User: The target is a bacterial winged helix DNA-binding domain-containing protein.

Target sequence: MGTGAVVSHPRHRLDARIHTPVRFSLMAALAATGEAEFKVLRETLEVSESLLSQHVRVLDEAGYVHVRKGYVGKRPRTWLSLTRAGTDAFEEHCEALRVISTTPVGALNEPASEPQGPVPASCDSA

Starting nanobody: EVQLVESGGGVVQPGRSLRLSCAASGFTISDYAMHWVRQAPGKGLEWIGNITPRGNTDYNPSLKSLVTISRDDSTNTLYLQMNSLRAEDTAIYYCARRNGGFFSGDDNPFAHLSWGKGTLVTVSS

Computed backbone of the complex, before any changes:
């Protein structure tokens, strides 16, 4: 298992649904916060409502986000959180980024250093 | 144009296994959550399960031990493996793609799916 096998470049483990500045930032915010209101995300990410809706649609279509609807007073409100699949996808994406950023040229077939603790659910350094 | 074409249905004896295929065109299946749903004669729609872009699967708990969803990205094809088939598994089987619509007020879990035409599976001796 793995010994002497050709190792695919870790960029192939990056997730195209996640790997944009806005969508990465959106998933990171949800991973760190748990649940966030659409309005707060729009303000935090500094994007228009229509642009945020487009990015959320991509993540929703991938099955990565959960939408909760409710009210504050009589005003409809929308909250977002990661699904289990979204959390897993974000963690795997962050691990791929970590490996890409720390692997010297020519080192992919060498025995890996032991990781320092578990991979976090969020990409703290990304 | 989004198209989903199921195949592999037919008449099968109880206790046997069957693998259904869903050929997708007009989109890349690994970009979407893909679902299997079935409808037995005279019954409503029953969700079987899904697979996400990274390959994570989730299943209807009542079917989890009997089914496996997989995907071949090189052929843009979704699969449903069904084991130990029973007469109650007789149904039209549909593959479906998640379509977005996250601000919709519709609570119907099937309202935001694009559907294939279905393939009939008949389990009988």
């Amino acid at each position: 298992m793995g010994t002497g096998a050709v190792v695919s470049h870790p960029r192939h483990r990056l997730d195209a649904r996640i790997h944009t500045p806005v969508r990465f930032s959106l998933m990171a915010a949800l991973a760190a916060t748990g649940e966030a209101e659409f309005k707060v995300l729009r303000e935090t990410l500094e994007v228009s409502e229509s642009l945020l809706s487009q990015h959320v649609r991509v993540l929703d279509e991938a099955g990565y986000v959960h939408v909760r609807k409710g009210y504050v007073g009589k005003r409809p409100r929308t909250w977002l959180s990661l699904t289990r699949a979204g959390t897993d996808a974000f963690e795997e994406h962050c691990e791929a980024l970590r490996v890409i950023s720390t692997t010297p040229v020519g080192a992919l077939n060498e025995p890996a250093s032991e990781p320092q603790g578990p991979v976090p659910a969020s990409c703290d350094s990304a | 144009e989004v198209q989903l074409v199921e195949s592999g249905g037919g008449v099968v004896q109880p206790g046997r296994s069957l693998r259904l295929s869903c050929a997708a065109s007009g989109f890349t299946i690994s970009d979407y959550a893909m679902h299997w749903v079935r409808q037995a004669p005279g019954k409503g729609l029953e969700w079987i399960g899904n697979i996400t872009p990274r390959g994570n699967t989730d299943y209807n708990p009542s079917l989890k031990s009997l089914v496996t969803i997989s995907r071949d990205d090189s052929t843009n094809t979704l699969y449903l493996q069904m084991n130990s088939l029973r007469a109650e598994d007789t149904a039209i089987y549909y593959c479906a793609r998640r379509n977005g619509g996250f601000f919709s007020g519709d609570d119907n879990p099937f309202a935001h799916l694009s559907w294939g035409k279905g393939t009939l599976v008949t389990v009988s001796s």

Model: All structures and binding outcomes here are computed, not measured.

User: Numbering each chain sequentially, what does G105->D in the binder's CDR3 do?

Model: Predicted binding is greatly reduced, so the starting design remains the baseline. G105 only grazes target K69. An aspartate might seem a good partner for that lysine, but the variant has no reliably modelled complex, so the contacts cannot explain the loss.

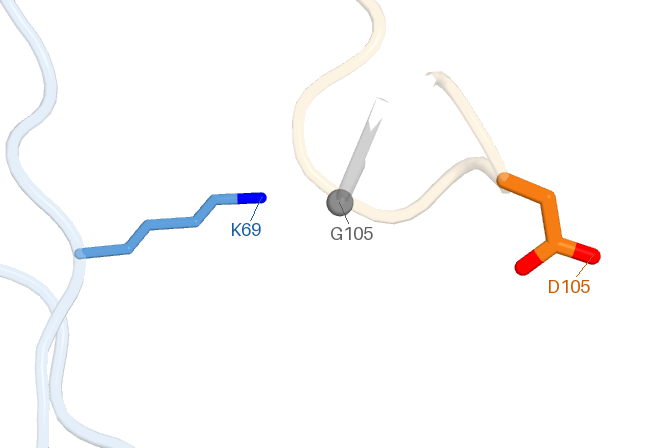
G105->D overlaid on the baseline pose near target K69, with the old residue gray, the new one orange and the target's residues blue. Dashes in these pictures mark polar contacts in a single prediction; the text counts only contacts that most of the models share.

User: What about F102->H with S104->Y in the same loop?

Model: This variant is predicted to bind far more weakly. F102 lies against target F38, S53, V56, D60 and V67, and the backbones of both original residues hydrogen-bond to target K69. The new residues cannot be placed with confidence. Polar histidine may suit that partly hydrophobic patch poorly, but the bulky tyrosine could also be responsible.

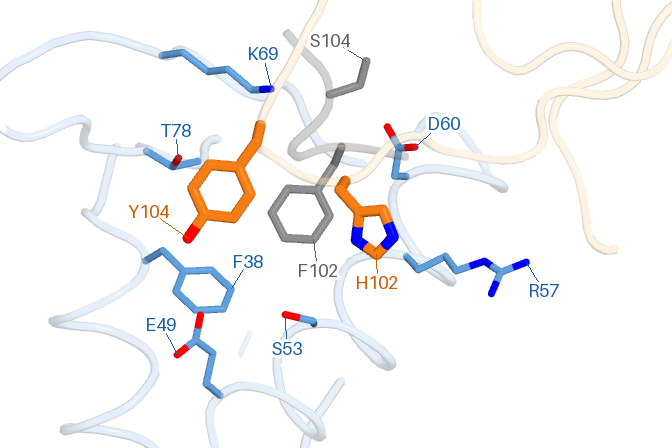
F102->H and S104->Y overlaid on the baseline pose, with target F38, S53, D60 and K69.

User: And G100->R with F102->L?

Model: Predicted binding is again sharply reduced, with no dependable pose. G100 hydrogen-bonds through its backbone to target E61, so a long arginine may not fit so close to the helix. This pair alone cannot separate that effect from the loss of the F102 ring.

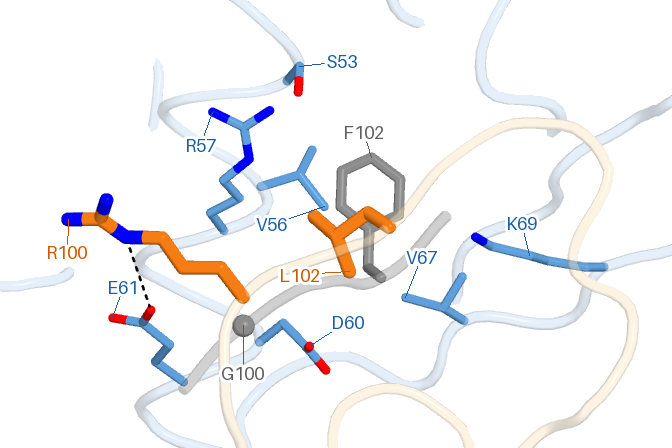
G100->R and F102->L beside target V56, R57, D60, E61 and K69.

User: How does A33->Y in CDR1 fare with F102->I?

Model: It is expected to bind much more weakly. A33 forms a backbone-to-backbone hydrogen bond with target E61, a close approach that tyrosine might obstruct. Isoleucine, branched near its backbone, might also cover the F102 patch badly. The variant's placement is too uncertain to tell.

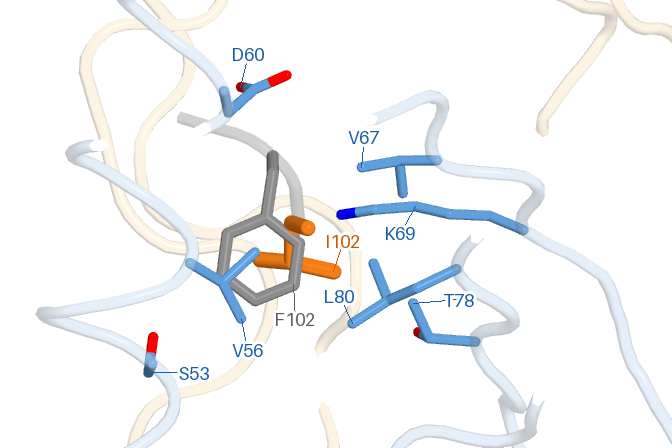
F102->I with target S53, V56, D60, V67 and K69.

User: What happens with T52->I in CDR2 and G100->H in CDR3?

Model: Predicted binding is strongly reduced, and no clear binding mode emerges. T52 sits at the fringe of target A62, Y64 and A85, while G100 bonds to target E61. As with arginine, bulk at binder position 100 is a plausible cause, though it is not isolated.

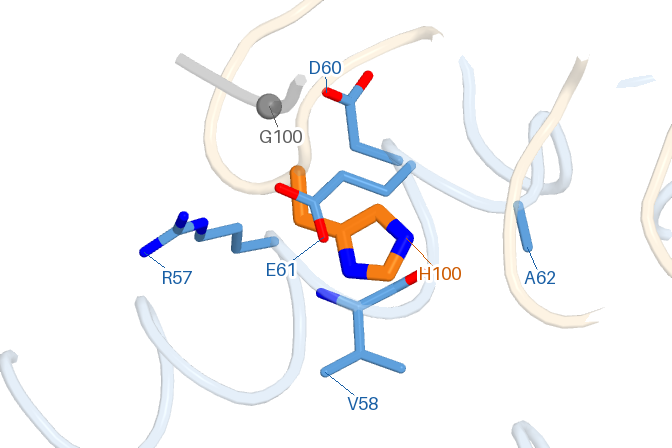
G100->H overlaid on the baseline pose near target R57, D60 and E61.

User: What about A33->L with F102->L?

Model: Predicted binding is greatly improved, and this variant becomes the baseline. L33 keeps the backbone bond to target E61 and adds packing against target G63, whose lack of a side chain may leave room for leucine. L102 retains target F38 and the backbone bond to target K69, but covers less surface than phenylalanine.

Nearby, binder S104 and the G101 backbone gain hydrogen bonds to target D60, while F103 loses its backbone bond to target K69. Neither leucine can take the credit alone, although the result makes arginine the likelier problem in the earlier pairing with F102->L.

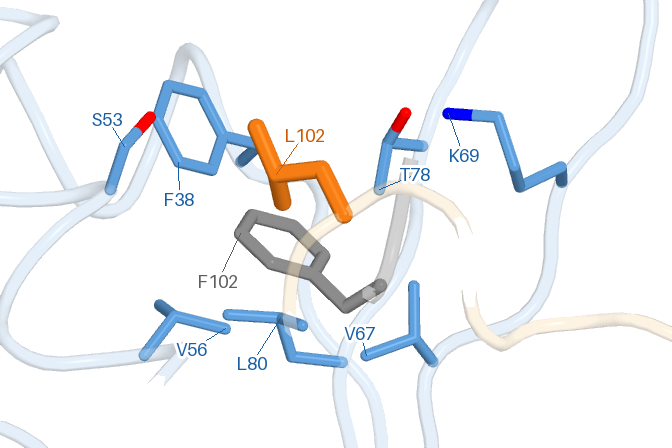
F102->L among target F38, S53, V56, V67 and K69.

User: From there, what do L33->R and P53->Y in CDR2 do?

Model: The pair is predicted to bind far more weakly. In the baseline, L33 rests on target G63 and P53 nestles against target R17, A62 and Y64. The variant has no trustworthy pose. Either a long, charged side chain or a large ring could disturb those close fits.

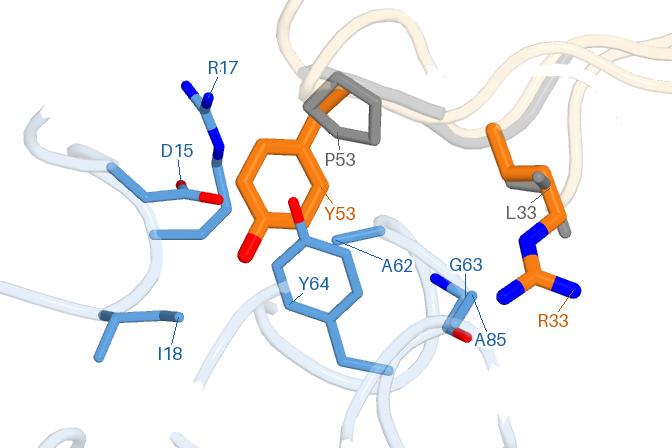
L33->R and P53->Y overlaid on the baseline pose, with target R17, A62, G63 and Y64.

User: And P53->F by itself?

Model: That single change greatly reduces predicted binding and leaves the complex unresolved. Proline is compact and restrains its loop, so phenylalanine may overfill the space by target R17, A62 and Y64, loosen CDR2, or both.

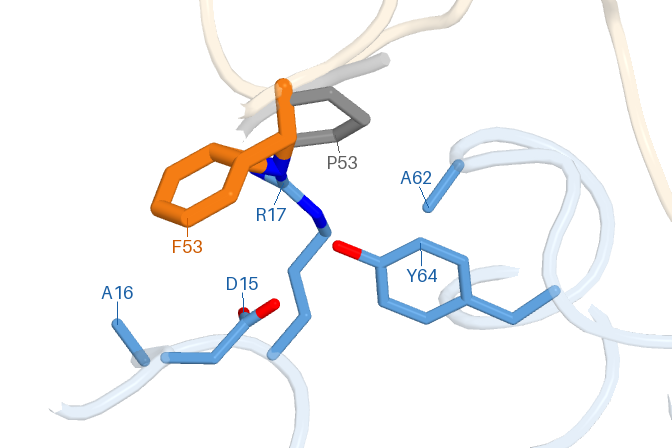
P53->F next to target R17, A62 and Y64.

User: How does G105->D fare on this baseline?

Model: Predicted binding is again much reduced. G105 only brushes target V67 and K69, and the aspartate variant cannot be positioned reliably. This version of CDR3 may depend on glycine's flexibility, but the contacts offer no explanation.

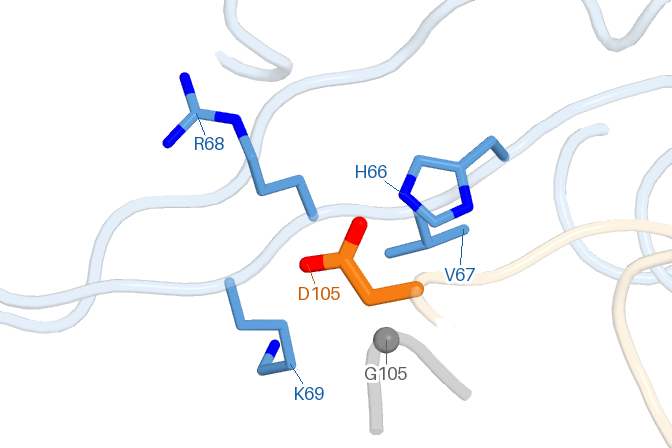
G105->D overlaid on the baseline pose beside target V67, R68 and K69.

User: What about N99->V with G101->E, both in CDR3?

Model: This variant is predicted to bind more weakly. Binder position 99 stays marginal to the interface with either residue. E101 lacks the backbone hydrogen bond that glycine makes to target D60, and binder S104 also loses its bond to that aspartate. Repulsion between the glutamate and target D60 is a reasonable inference, though two changes are involved.

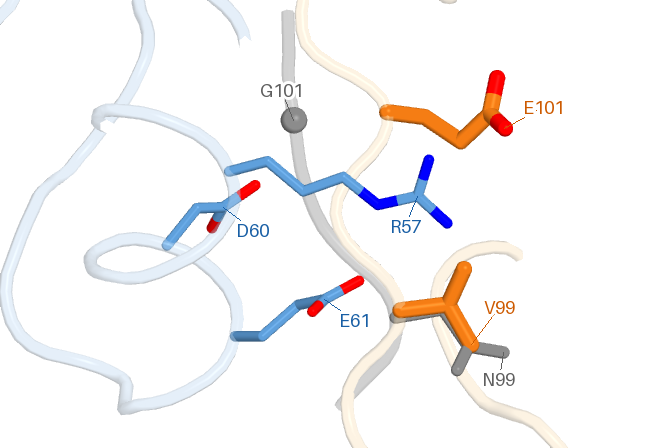
N99->V and G101->E with target R57, D60 and E61.

User: What does R54->N in CDR2 do?

Model: It reduces predicted binding. R54 forms salt bridges with target D15 and E92, hydrogen-bonds to the backbone of target R13 and lies against target A89. Asparagine manages only a hydrogen bond to target E92, and the bond from binder S104 to target D60 also disappears. A short, neutral side chain apparently cannot replace arginine's reach and charge between two acidic residues.

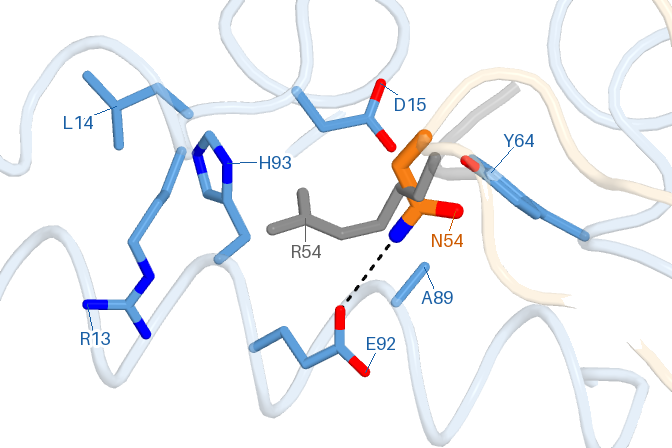
R54->N among target R13, D15, A89 and E92.

User: And G100->S in CDR3?

Model: This variant is predicted to bind more tightly and becomes the baseline. Serine keeps the backbone bond to target E61, adds a hydrogen bond to target D60, and fits against target R57, D60 and E61. It seems small enough to sit by the helix while offering a hydroxyl to the aspartate.

Further along the loop, L102 gains contact with target V56 and F103 with target S53. Binder S104 trades its bond to target D60 for a backbone bond to target K69.

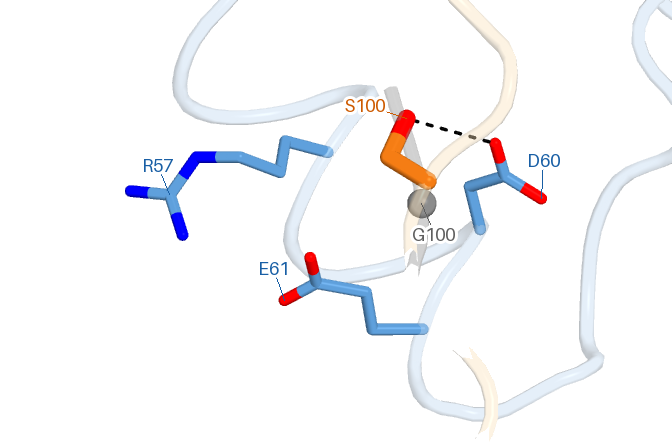
G100->S beside target R57, D60 and E61.

User: What about the neighbouring change, G101->S?

Model: Predicted binding is essentially unchanged, so the baseline keeps G101. Serine preserves the backbone bond to target D60 and adds another hydrogen bond to it. That aspartate already engages binder R98 and S100, so a further partner may barely repay the cost of shedding water.

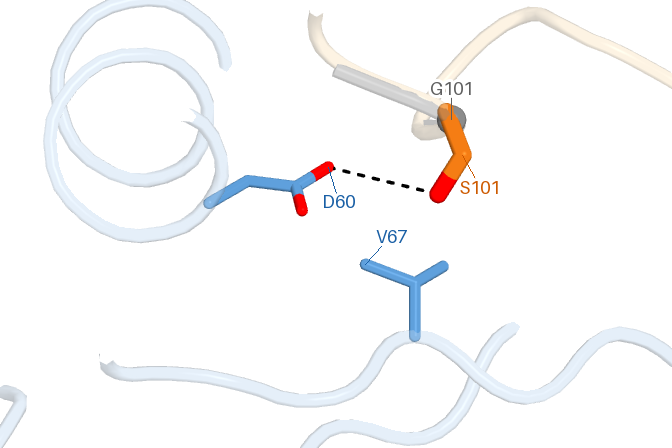
G101->S with target D60 and V67.

User: How do N99->V and G105->D behave together?

Model: Predicted binding is improved, and both changes enter the baseline. Like asparagine, V99 only skims target E61. D105 comes just within reach of target K69, where glycine has no steady contact, and binder D31 gains packing against target R17.

These small shifts do not really explain the gain. G105->D alone is strongly unfavorable on earlier baselines, so its effect appears to depend on the rest of the loop, perhaps on V99, S100 or both.

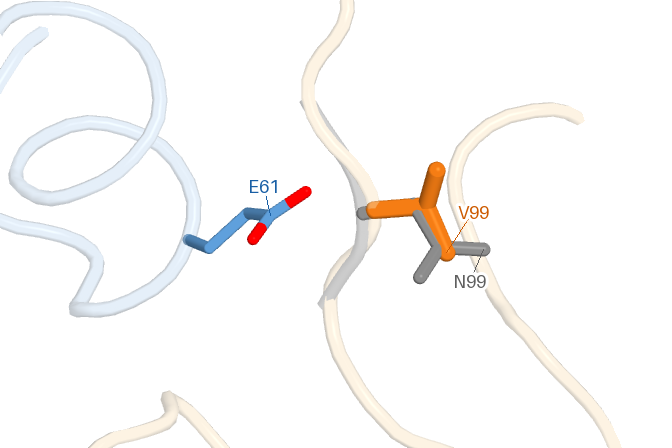
N99->V near target E61.

User: What about P53->V with N56->K, both in CDR2?

Model: The variant is expected to bind more weakly. Valine keeps proline's contacts with target R17 and A62 but loses target Y64. Binder position 56 remains peripheral, with asparagine grazing target E92 and lysine grazing target D88. The lost aromatic contact is a plausible cause, though the lysine may contribute.

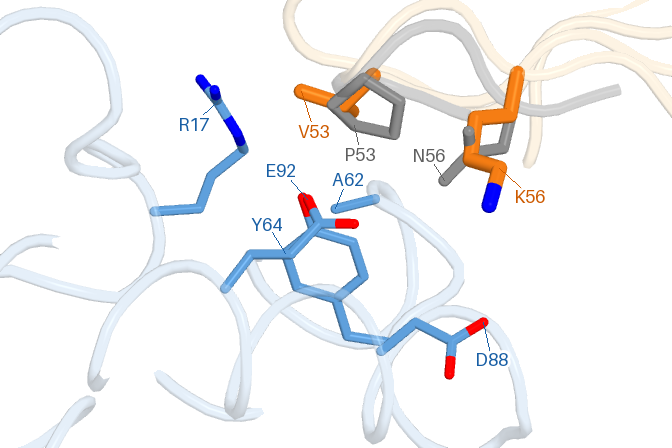
P53->V and N56->K with target R17, A62, Y64, D88 and E92.

User: And P53->W with D105->Y?

Model: Predicted binding is greatly reduced, with no convincing pose. Tryptophan may be too large for proline's place against target R17, A62 and Y64, consistent with the other aromatic replacements there. Removing the charge of D105 near target K69 has an unknown share in the result.

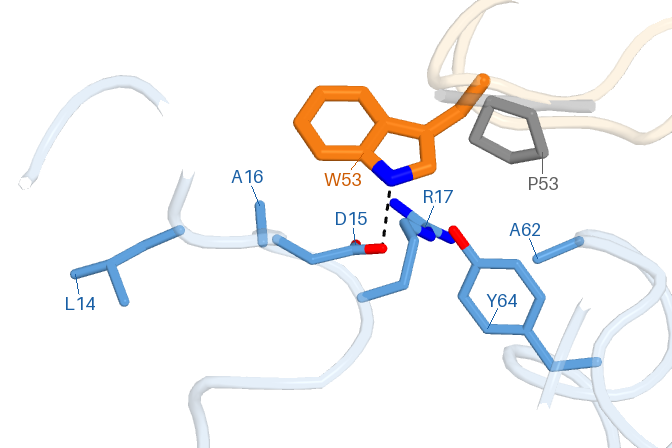
P53->W beside target D15, R17, A62 and Y64.

User: What does P53->V do when paired with L102->T?

Model: This variant is predicted to bind far more weakly, and its placement is uncertain. L102 normally lies against target F38, S53 and V56, which a shorter, polar threonine probably covers poorly. The other variant with P53->V suffers less, which points toward threonine without isolating it.

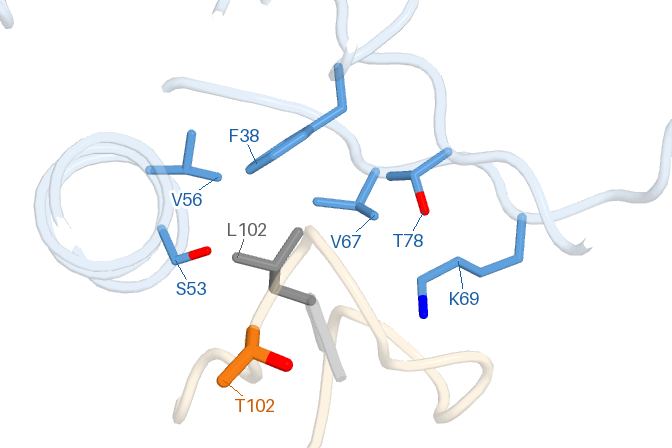
L102->T overlaid on the baseline pose, with target F38, S53, V56 and K69.

User: What about R54->L in CDR2 with R98->K in CDR3?

Model: Predicted binding is severely reduced, and no reliable complex is modelled. Leucine cannot form the salt bridges that R54 makes with target D15 and E92. R98 lies along target D60 and E61 and pairs with the aspartate; lysine keeps the charge but lacks arginine's flat, hydrogen-bonding head. Either change could matter.

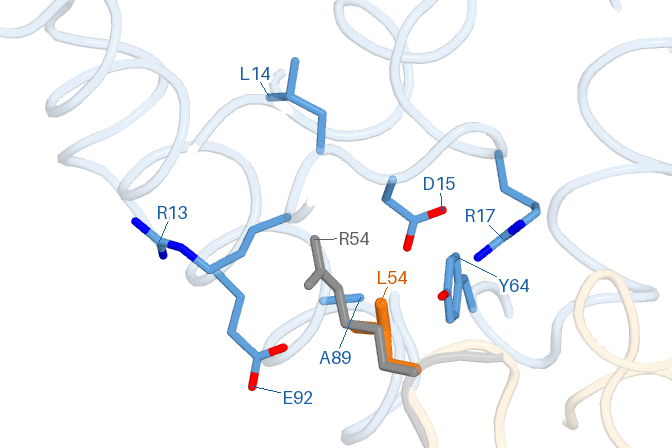
R54->L overlaid on the baseline pose among target R13, D15, A89 and E92.

User: Which design ranks highest overall?

Model: It is the one carrying A33->L, N99->V, G100->S, F102->L and G105->D. It is predicted to bind far more tightly than the start, with a confidently modelled interface.

Its sequence is: EVQLVESGGGVVQPGRSLRLSCAASGFTISDYLMHWVRQAPGKGLEWIGNITPRGNTDYNPSLKSLVTISRDDSTNTLYLQMNSLRAEDTAIYYCARRVSGLFSDDDNPFAHLSWGKGTLVTVSS

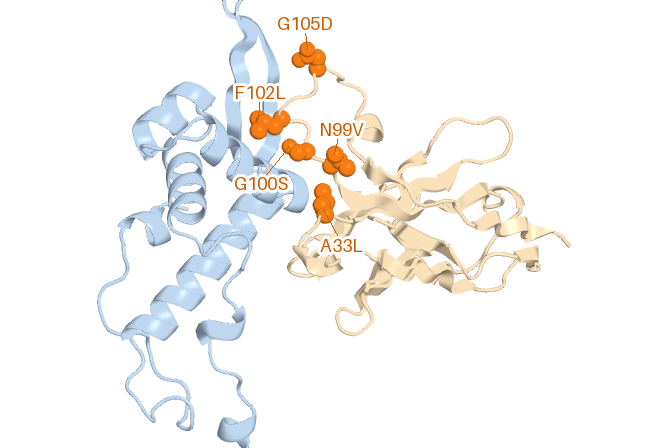
The whole final complex, with the target pale blue, the binder pale orange and the side chains that differ from the start as orange spheres.

User: What does this target want from a binder?

Model: The predictions favor a polar network around target D60 and E61. Binder R98 supplies a salt bridge, S100 a small hydrogen-bonding side chain, and Y32 packing, while L33, S100 and G101 bond through their backbones. Complementary charges extend the interface, with binder R54 spanning target D15 and E92, and binder D31 pairing with target R17.

For nonpolar contacts, they favor moderate size: proline at binder position 53 against target R17, A62 and Y64, and leucines at binder positions 33 and 102, supported as a pair, against target G63 and F38 respectively. The backbones of binder L102 and S104 hold target K69.

They argue against aromatic rings at binder position 53 and against giving up R54. More tentatively, since the evidence comes from paired changes, they disfavor bulk at binder position 100, negative charge at 101 and polar residues at 102. Aspartate at 105 is favored only in the loop that also carries V99 and S100.